Designing a minibinder against a Bacillota mRNA interferase

The surface this binder covers is a patch of strands and adjoining loops on an mRNA interferase from Bacillota, where nonpolar side chains lie among charged ones. The binder has 67 residues and faces the patch with two helices. Nothing here has been tested at the bench: the structures and all effects on binding are predictions.

The target sequence is MTDKEVNIMSEIRRGDIWMVDFGVPEDENDHKLHGIRPVVIVSNDSANRHSTVFHAVPLTSKIHKKTYLPTHIFISSFKAVGLRTNSIAQCEQLCDVKDTDLIEKIGKVSKNQLRQITKGMQIQLGMSTKHNNPIA

The starting binder is MTIPEIKAALAKARARVVELWAELPRVRANPDPDRGNDDAGKVYDKINRTREEIPELEKALREKEAQ

Folding the sequences together gives this model.
């Protein structure tokens, strides 16, 4: 690997908040992710060191939409380094992102916030949440 | 809109996107102490809005050129 590629991979870690370019919409549907948005990296760090594809949960500042979903995790900007605005992590929109779509790291969530996001992903995937402590 | 007008609007929108990307390093380096990182967020919002114009203009151009 080139020095640039090694440096990028070692910089991308679980719990980090990155701005991602999801591109522009191609139709009138608003079902697909689009635009430049912050995400939380949720893929494990062993995978992160060895892949150009990462997994992430997008954040939205539209905190009043669909607040009842158990897969929506409130992220206080007070406790998350780099967030200016309170946000919702939309765990049901768990997605892959390529290294080439990552724009910049803007911060990271707290350990507790990452634990809550993990629970939201487990709910989305139909997994038991009683065994969450070993992941933290 | 005529074909030349659509092409001019596309060029303008694309140039605007380039200008907005170039603003990010300056905004990050010189944050407003009252607003923090909100200035970069506003630049990203402008990029998003401007880029959304481009597919509509491209569709209009394809339709005009097919006539």
């Amino acid at each position: 690997m080139t020095d640039k590629e090694v440096n990028i991979m070692s910089e991308i870690r679980r719990g980090d908040i990155w701005m991602v370019d999801f591109g522009v919409p191609e139709d009138e549907n608003d079902h697909k992710l689009h635009g430049i948005r912050p995400v939380v990296i949720v893929s494990n760090d062993s995978a992160n060191r060895h892949s150009t594809v990462f997994h992430a949960v997008p954040l939205t500042s539209k905190i009043h939409k669909k607040t009842y979903l158990p897969t929506h995790i409130f992220i206080s900007s007070f406790k998350a380094v780099g967030l200016r605005t309170n946000s919702i992590a939309q765990c049901e929109q768990l997605c892959d992102v390529k290294d080439t779509d990552l724009i910049e790291k803007i911060g990271k969530v707290s350990k507790n916030q990452l634990r809550q996001i993990t629970k939201g992903m487990q709910i989305q995937l139909g997994m038991s949440t009683k065994h969450n402590n070993p992941i933290a | 809109m005529t074909i030349p007008e659509i092409k001019a609007a596309l060029a303008k929108a694309r140039a605007r996107v380039v200008e907005l990307w170039a603003e990010l390093p300056r905004v990050r380096a010189n944050p407003d102490p009252d607003r923090g990182n909100d200035d970069a967020g506003k630049v990203y919002d402008k990029i998003n809005r401007t880029r959304e114009e481009i597919p509509e203009l491209e569709k209009a151009l394809r339709e005009k050129e097919a006539q």

Every substitution is made in the binder, and each mutant is compared with the parent sequence, the best design up to that point.

Should we worry that E to W at position 52 might wreck binding? Yes, binding is predicted to worsen sharply. E52, in the second helix, only grazes target H34, yet the mutant has no reliable bound position. The bulky ring may be hard to accommodate, though that faint contact explains little.

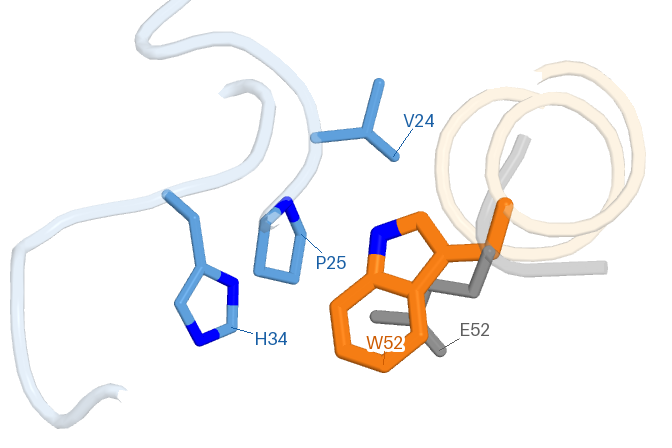
E to W at position 52 near target V24, P25 and H34, with the old side chain gray, the new one orange and target residues blue. Throughout, dashed lines are the polar contacts of just the one model drawn; the text counts only contacts that most of the models share.

How does the combination of W to R at position 21, G to T at 36, N to I at 48 and P to R at 55 affect affinity? It reduces predicted affinity, and the placement becomes uncertain. In the parent sequence, W21 on the first helix rests against target I36 and I103, while N48 hydrogen bonds to the backbone of target I36. G36 brushes target R84, and P55 touches target V24. Losing the ring or the hydrogen bond could hurt, but their effects cannot be separated.

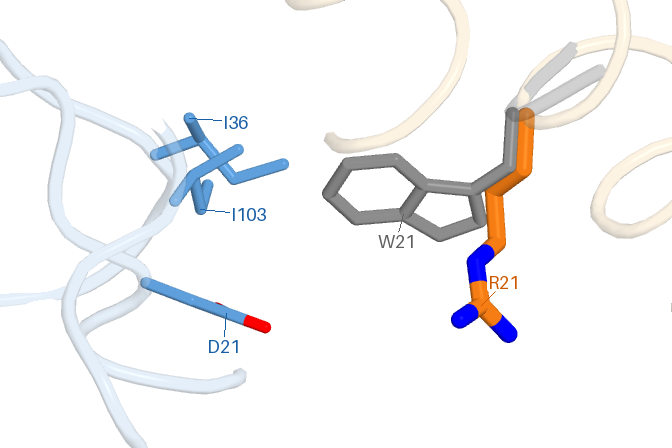
W to R at position 21, laid onto the earlier pose, with target D21, I36 and I103.

Is E to R at position 56 good or bad for binding? Good, according to the prediction. E56, in the second helix, sits close to the similarly negative target E28. Arginine finds no lasting partner, so the gain probably comes from relieving repulsion. This mutant becomes the parent sequence.

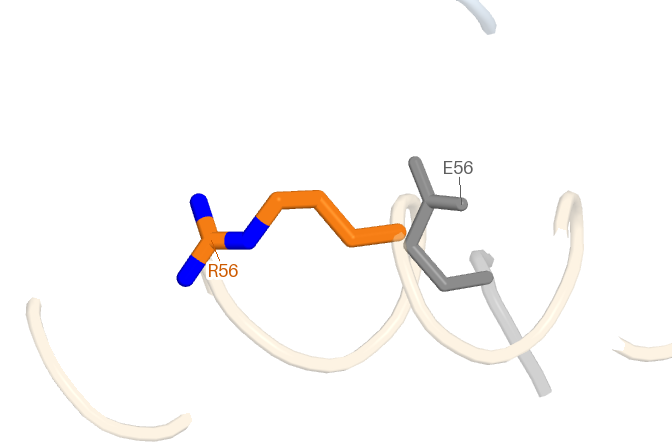
E to R at position 56, with no target residue close enough to draw.

Will the target be held less tightly after R to T at position 51? Yes, the model predicts a much weaker hold, with no dependable pose. R51 reaches from the second helix to form a salt bridge with target D21 and lies against target V24 and I36. Threonine has neither the charge nor the length to do the same.

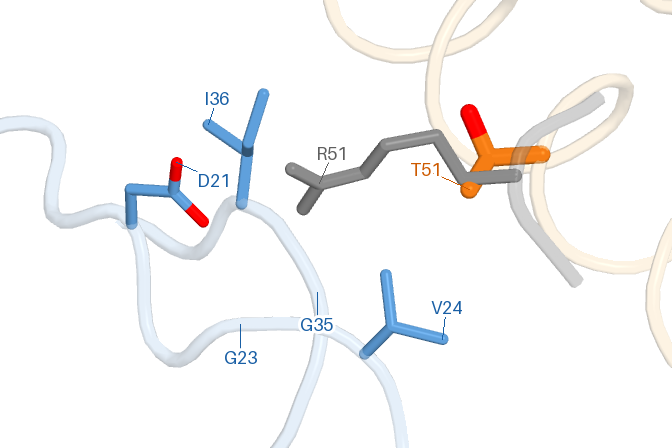
R to T at position 51, with target D21, G23, V24, G35 and I36.

Is there reason to fear P to D at position 4, R to T at 28, G to R at 36 and V to I at 43 together? Yes, predicted binding declines. R28, in the first helix, forms a salt bridge with target E104, which T28 hardly reaches. The new R36 pairs with E104 instead, apparently without making up for the other changes. Positions 4 and 43 make no stable target contact before or after.

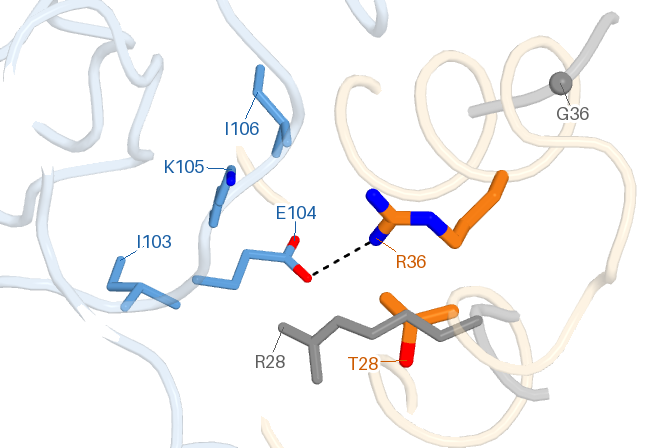
R to T at position 28 and G to R at 36, with target I103, E104, K105 and I106.

Does Y to R at position 44 raise affinity, lower it or leave it alone? It lowers predicted affinity greatly, leaving no convincing complex. Y44, in the second helix, nestles against target M19, I36 and I103 and hydrogen bonds to target E104. Arginine could in principle pair with that glutamate, but likely makes a poor cover for the nonpolar residues.

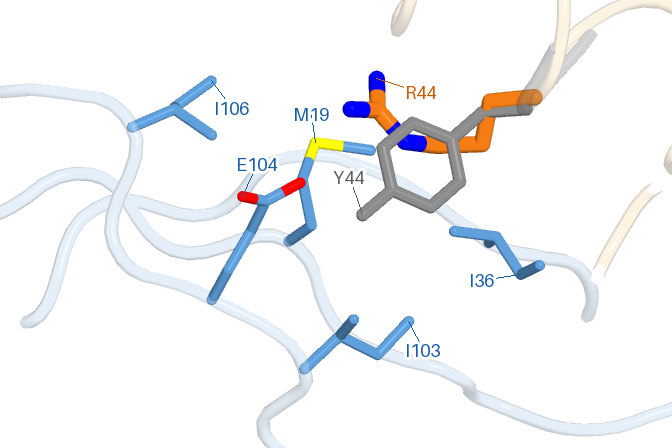
Y to R at position 44, laid onto the earlier pose, with target M19, I36, I103, E104 and I106.

Do G to A at position 36, N to S at 37, E to L at 52 and P to Y at 55 help or hurt? Neither: predicted binding is about the same. L52 and Y55 settle against target P25, which P55 only skimmed, and S37 gains a hydrogen bond to the backbone of target G82. A36 stays out of contact, while binder R28 loses its packing against target E104. The added contacts bring no net gain, and the parent sequence stays.

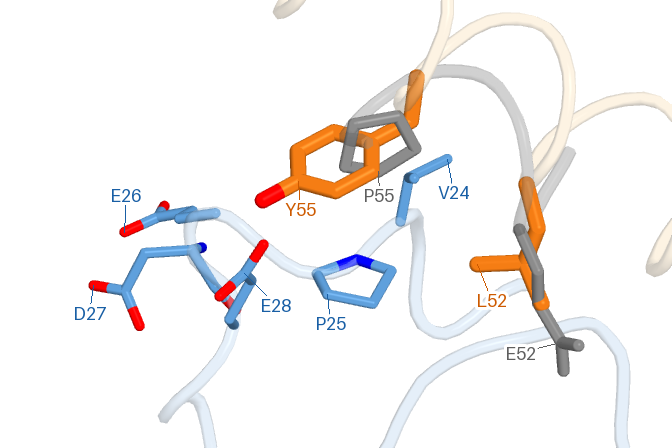
P to Y at position 55 and E to L at 52, with target V24, P25, E26, D27 and E28.

Does the grip loosen after Y to K at position 44? Yes, considerably in the model, which cannot place the mutant with confidence. Like arginine, lysine puts a flexible, charged chain where a ring met target M19, I36 and I103. Being near target E104 does not seem to compensate.

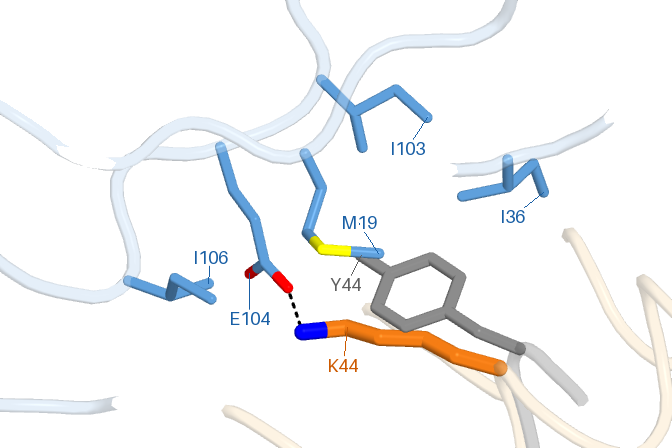
Y to K at position 44, with target M19, I36, I103, E104 and I106.

Might D to R at position 38 spoil binding? Yes, a large drop is predicted, and the pose is unreliable. D38, early in the second helix, lies against target R84. Reversing its charge plausibly turns an attraction into a repulsion and crowds the spot too.

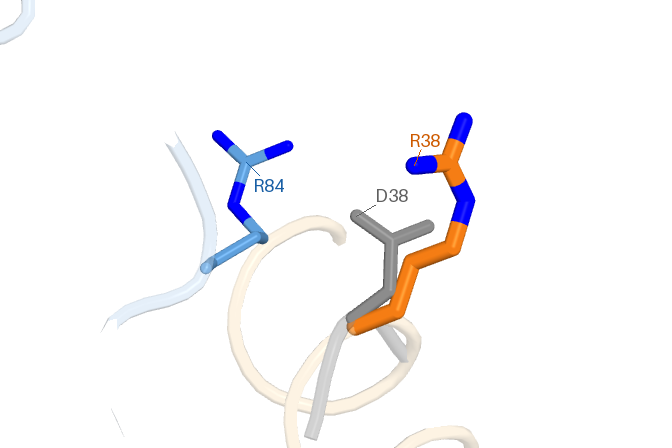
D to R at position 38, laid onto the earlier pose, with target R84.

Is R to L at position 51 enhancing, reducing or neutral for affinity? Strongly reducing, as computed, with no settled binding mode. Leucine might suit target V24 and I36, but it cannot form the salt bridge to target D21. Together with the threonine result, this suggests that arginine's charge and reach matter here.

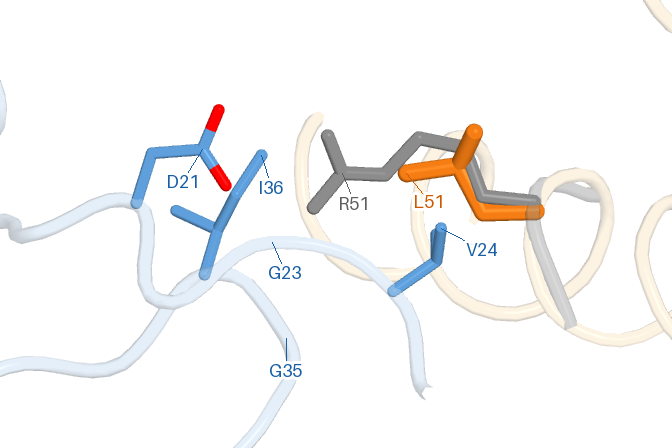
R to L at position 51, laid onto the earlier pose, with target D21, G23, V24, G35 and I36.

Is G to F at position 41 good news or bad? Good: predicted binding improves. Glycine, with no side chain, scarcely meets target R84. Phenylalanine extends from the second helix onto target M19, R84 and I106, probably filling vacant space beside binder Y44. Binder N37 also gains hydrogen bonds to the backbone of target G82 and I106. This is the new parent sequence.

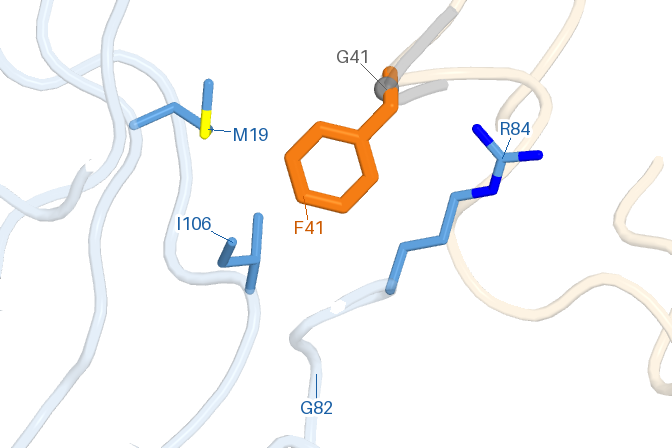
G to F at position 41, with target M19, G82, R84 and I106.

Is the target bound less tightly after F to Y at position 41, Y to L at 44, R to L at 51 and P to M at 55? Yes, far less tightly by prediction, and no trustworthy pose emerges. Both rings over target M19 change, as does the proline on target V24, and R51's link to target D21 goes. Leucine at 51 was already damaging alone, so we learn little about the others.

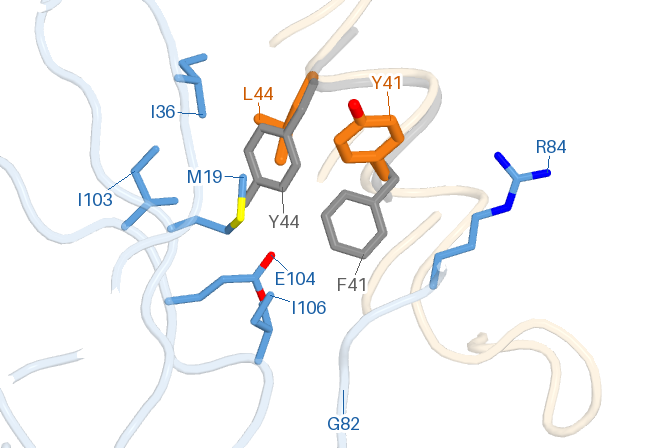
F to Y at position 41 and Y to L at 44, laid onto the earlier pose, with target M19, I36, G82, R84, I103, E104 and I106.

Should N to A at position 37, Y to W at 44, N to I at 48 and P to F at 55 concern us? Yes, modelled binding falls steeply and the docking becomes doubtful. Alanine and isoleucine side chains cannot replace the asparagines' hydrogen bonds to the target backbone. The larger rings may also fit poorly over target M19 and V24, but no single cause is isolated.

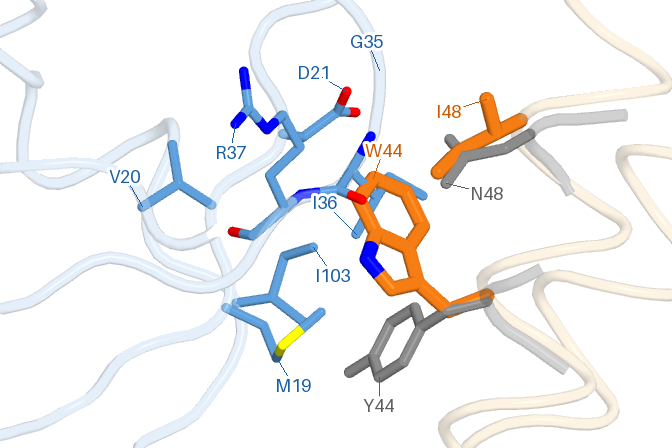
Y to W at position 44 and N to I at 48, laid onto the earlier pose, with target M19, V20, D21, G35, I36, R37 and I103.

How would you classify I to L at position 47? It is roughly neutral for predicted affinity. Both side chains lean on target I36 from the second helix, and their similar size and greasiness presumably serve equally well. The parent sequence keeps isoleucine.

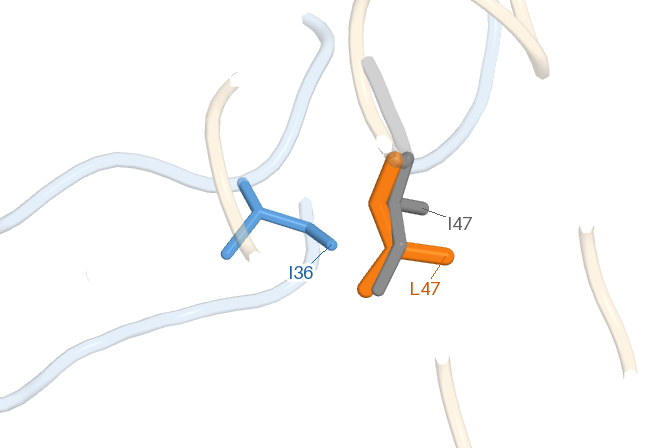
I to L at position 47, with target I36.

Are R to E at position 28, I to Q at 47, N to S at 48 and P to A at 55 good or bad together? Very bad in the prediction, which yields no credible arrangement. The arginine paired with target E104 becomes an acid, a nonpolar neighbor of target I36 turns polar, and the residues meeting target G35 and V24 shrink. Any of these could contribute.

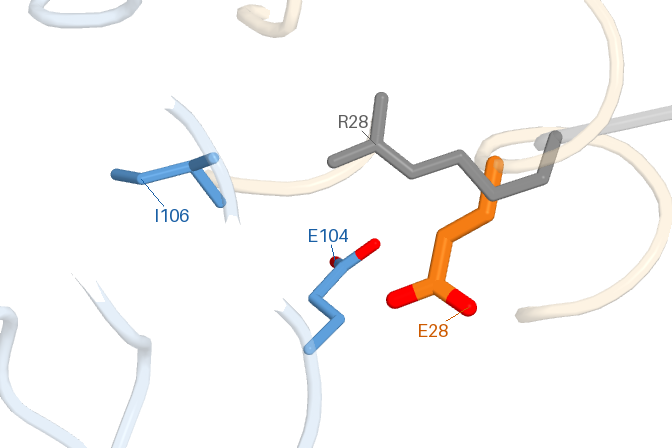
R to E at position 28, laid onto the earlier pose, with target E104 and I106.

Will binding be looser after D to K at position 34, G to S at 36, N to T at 37 and K to R at 42? No, it is expected to be tighter. T37 trades asparagine's backbone hydrogen bonds for packing against target R84, and binder F41 now reaches target P38. Positions 34 and 36 still make no persistent contact. Yet R42 brings a like charge near R84, and binder D38 loses a salt bridge to it, so the contacts do not clearly explain the gain. All four substitutions pass into the parent sequence.

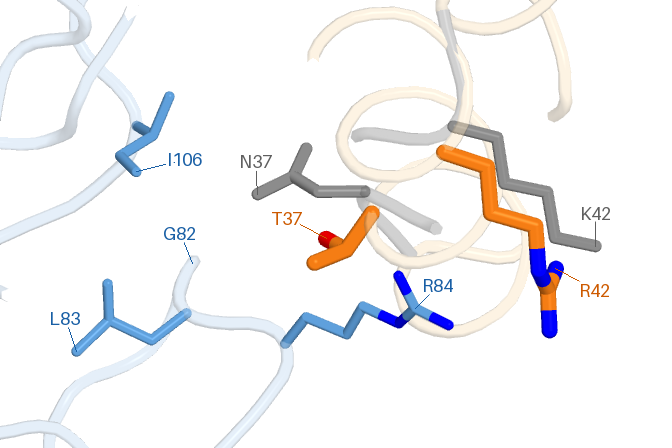
N to T at position 37 and K to R at 42, with target G82, L83, R84 and I106.

Could N to E at position 48 undermine binding? Yes, it is predicted to weaken greatly. Glutamate still touches target G35 but loses both the packing and the backbone hydrogen bond with target I36, perhaps because it lacks asparagine's amide donor. Further away, binder F41 slips off target P38 and L83, suggesting that the helix shifts.

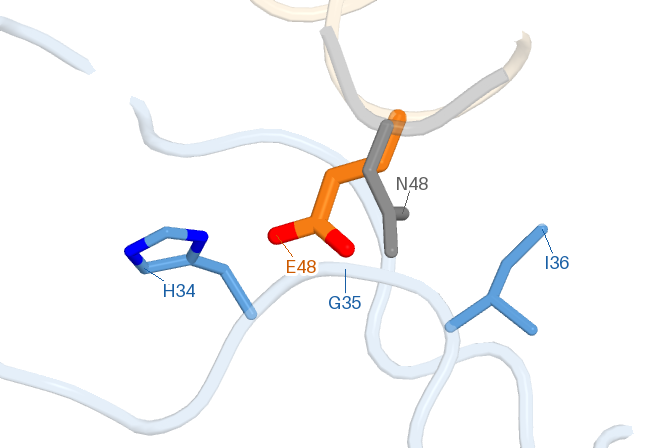
N to E at position 48, with target H34, G35 and I36.

The best design overall carries R56, F41, K34, S36, T37 and R42. It has a confidently modelled interface and is predicted to bind far better than the starting binder.

Its sequence is MTIPEIKAALAKARARVVELWAELPRVRANPDPKRSTDDAFRVYDKINRTREEIPRLEKALREKEAQ

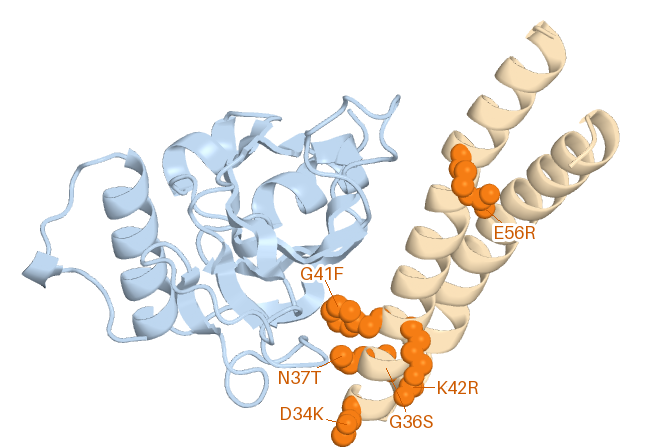
The final complex, with the target pale blue, the binder pale orange and side chains that differ from the start as orange spheres.

For this target, the predictions favor a nonpolar center built mainly on the binder's second helix. F41 covers target M19, P38, L83, R84 and I106, while Y44 covers target M19, I36 and I103 and hydrogen bonds to E104. Binder W21 and either isoleucine or leucine at 47 complete the packing around target I36.

Around that center, they favor asparagine at 48 for the target backbone, arginine at 51 for target D21 and aspartate at 38 beside target R84. The final model also pairs binder R28 with target E104, binder D45 with target R84 and binder K59 with target E28, though none of these is tested alone. The changes to avoid, by these predictions, are a positive charge at 38 or 44, an acid at 48 or 56, a short uncharged residue at 51 and tryptophan at 52.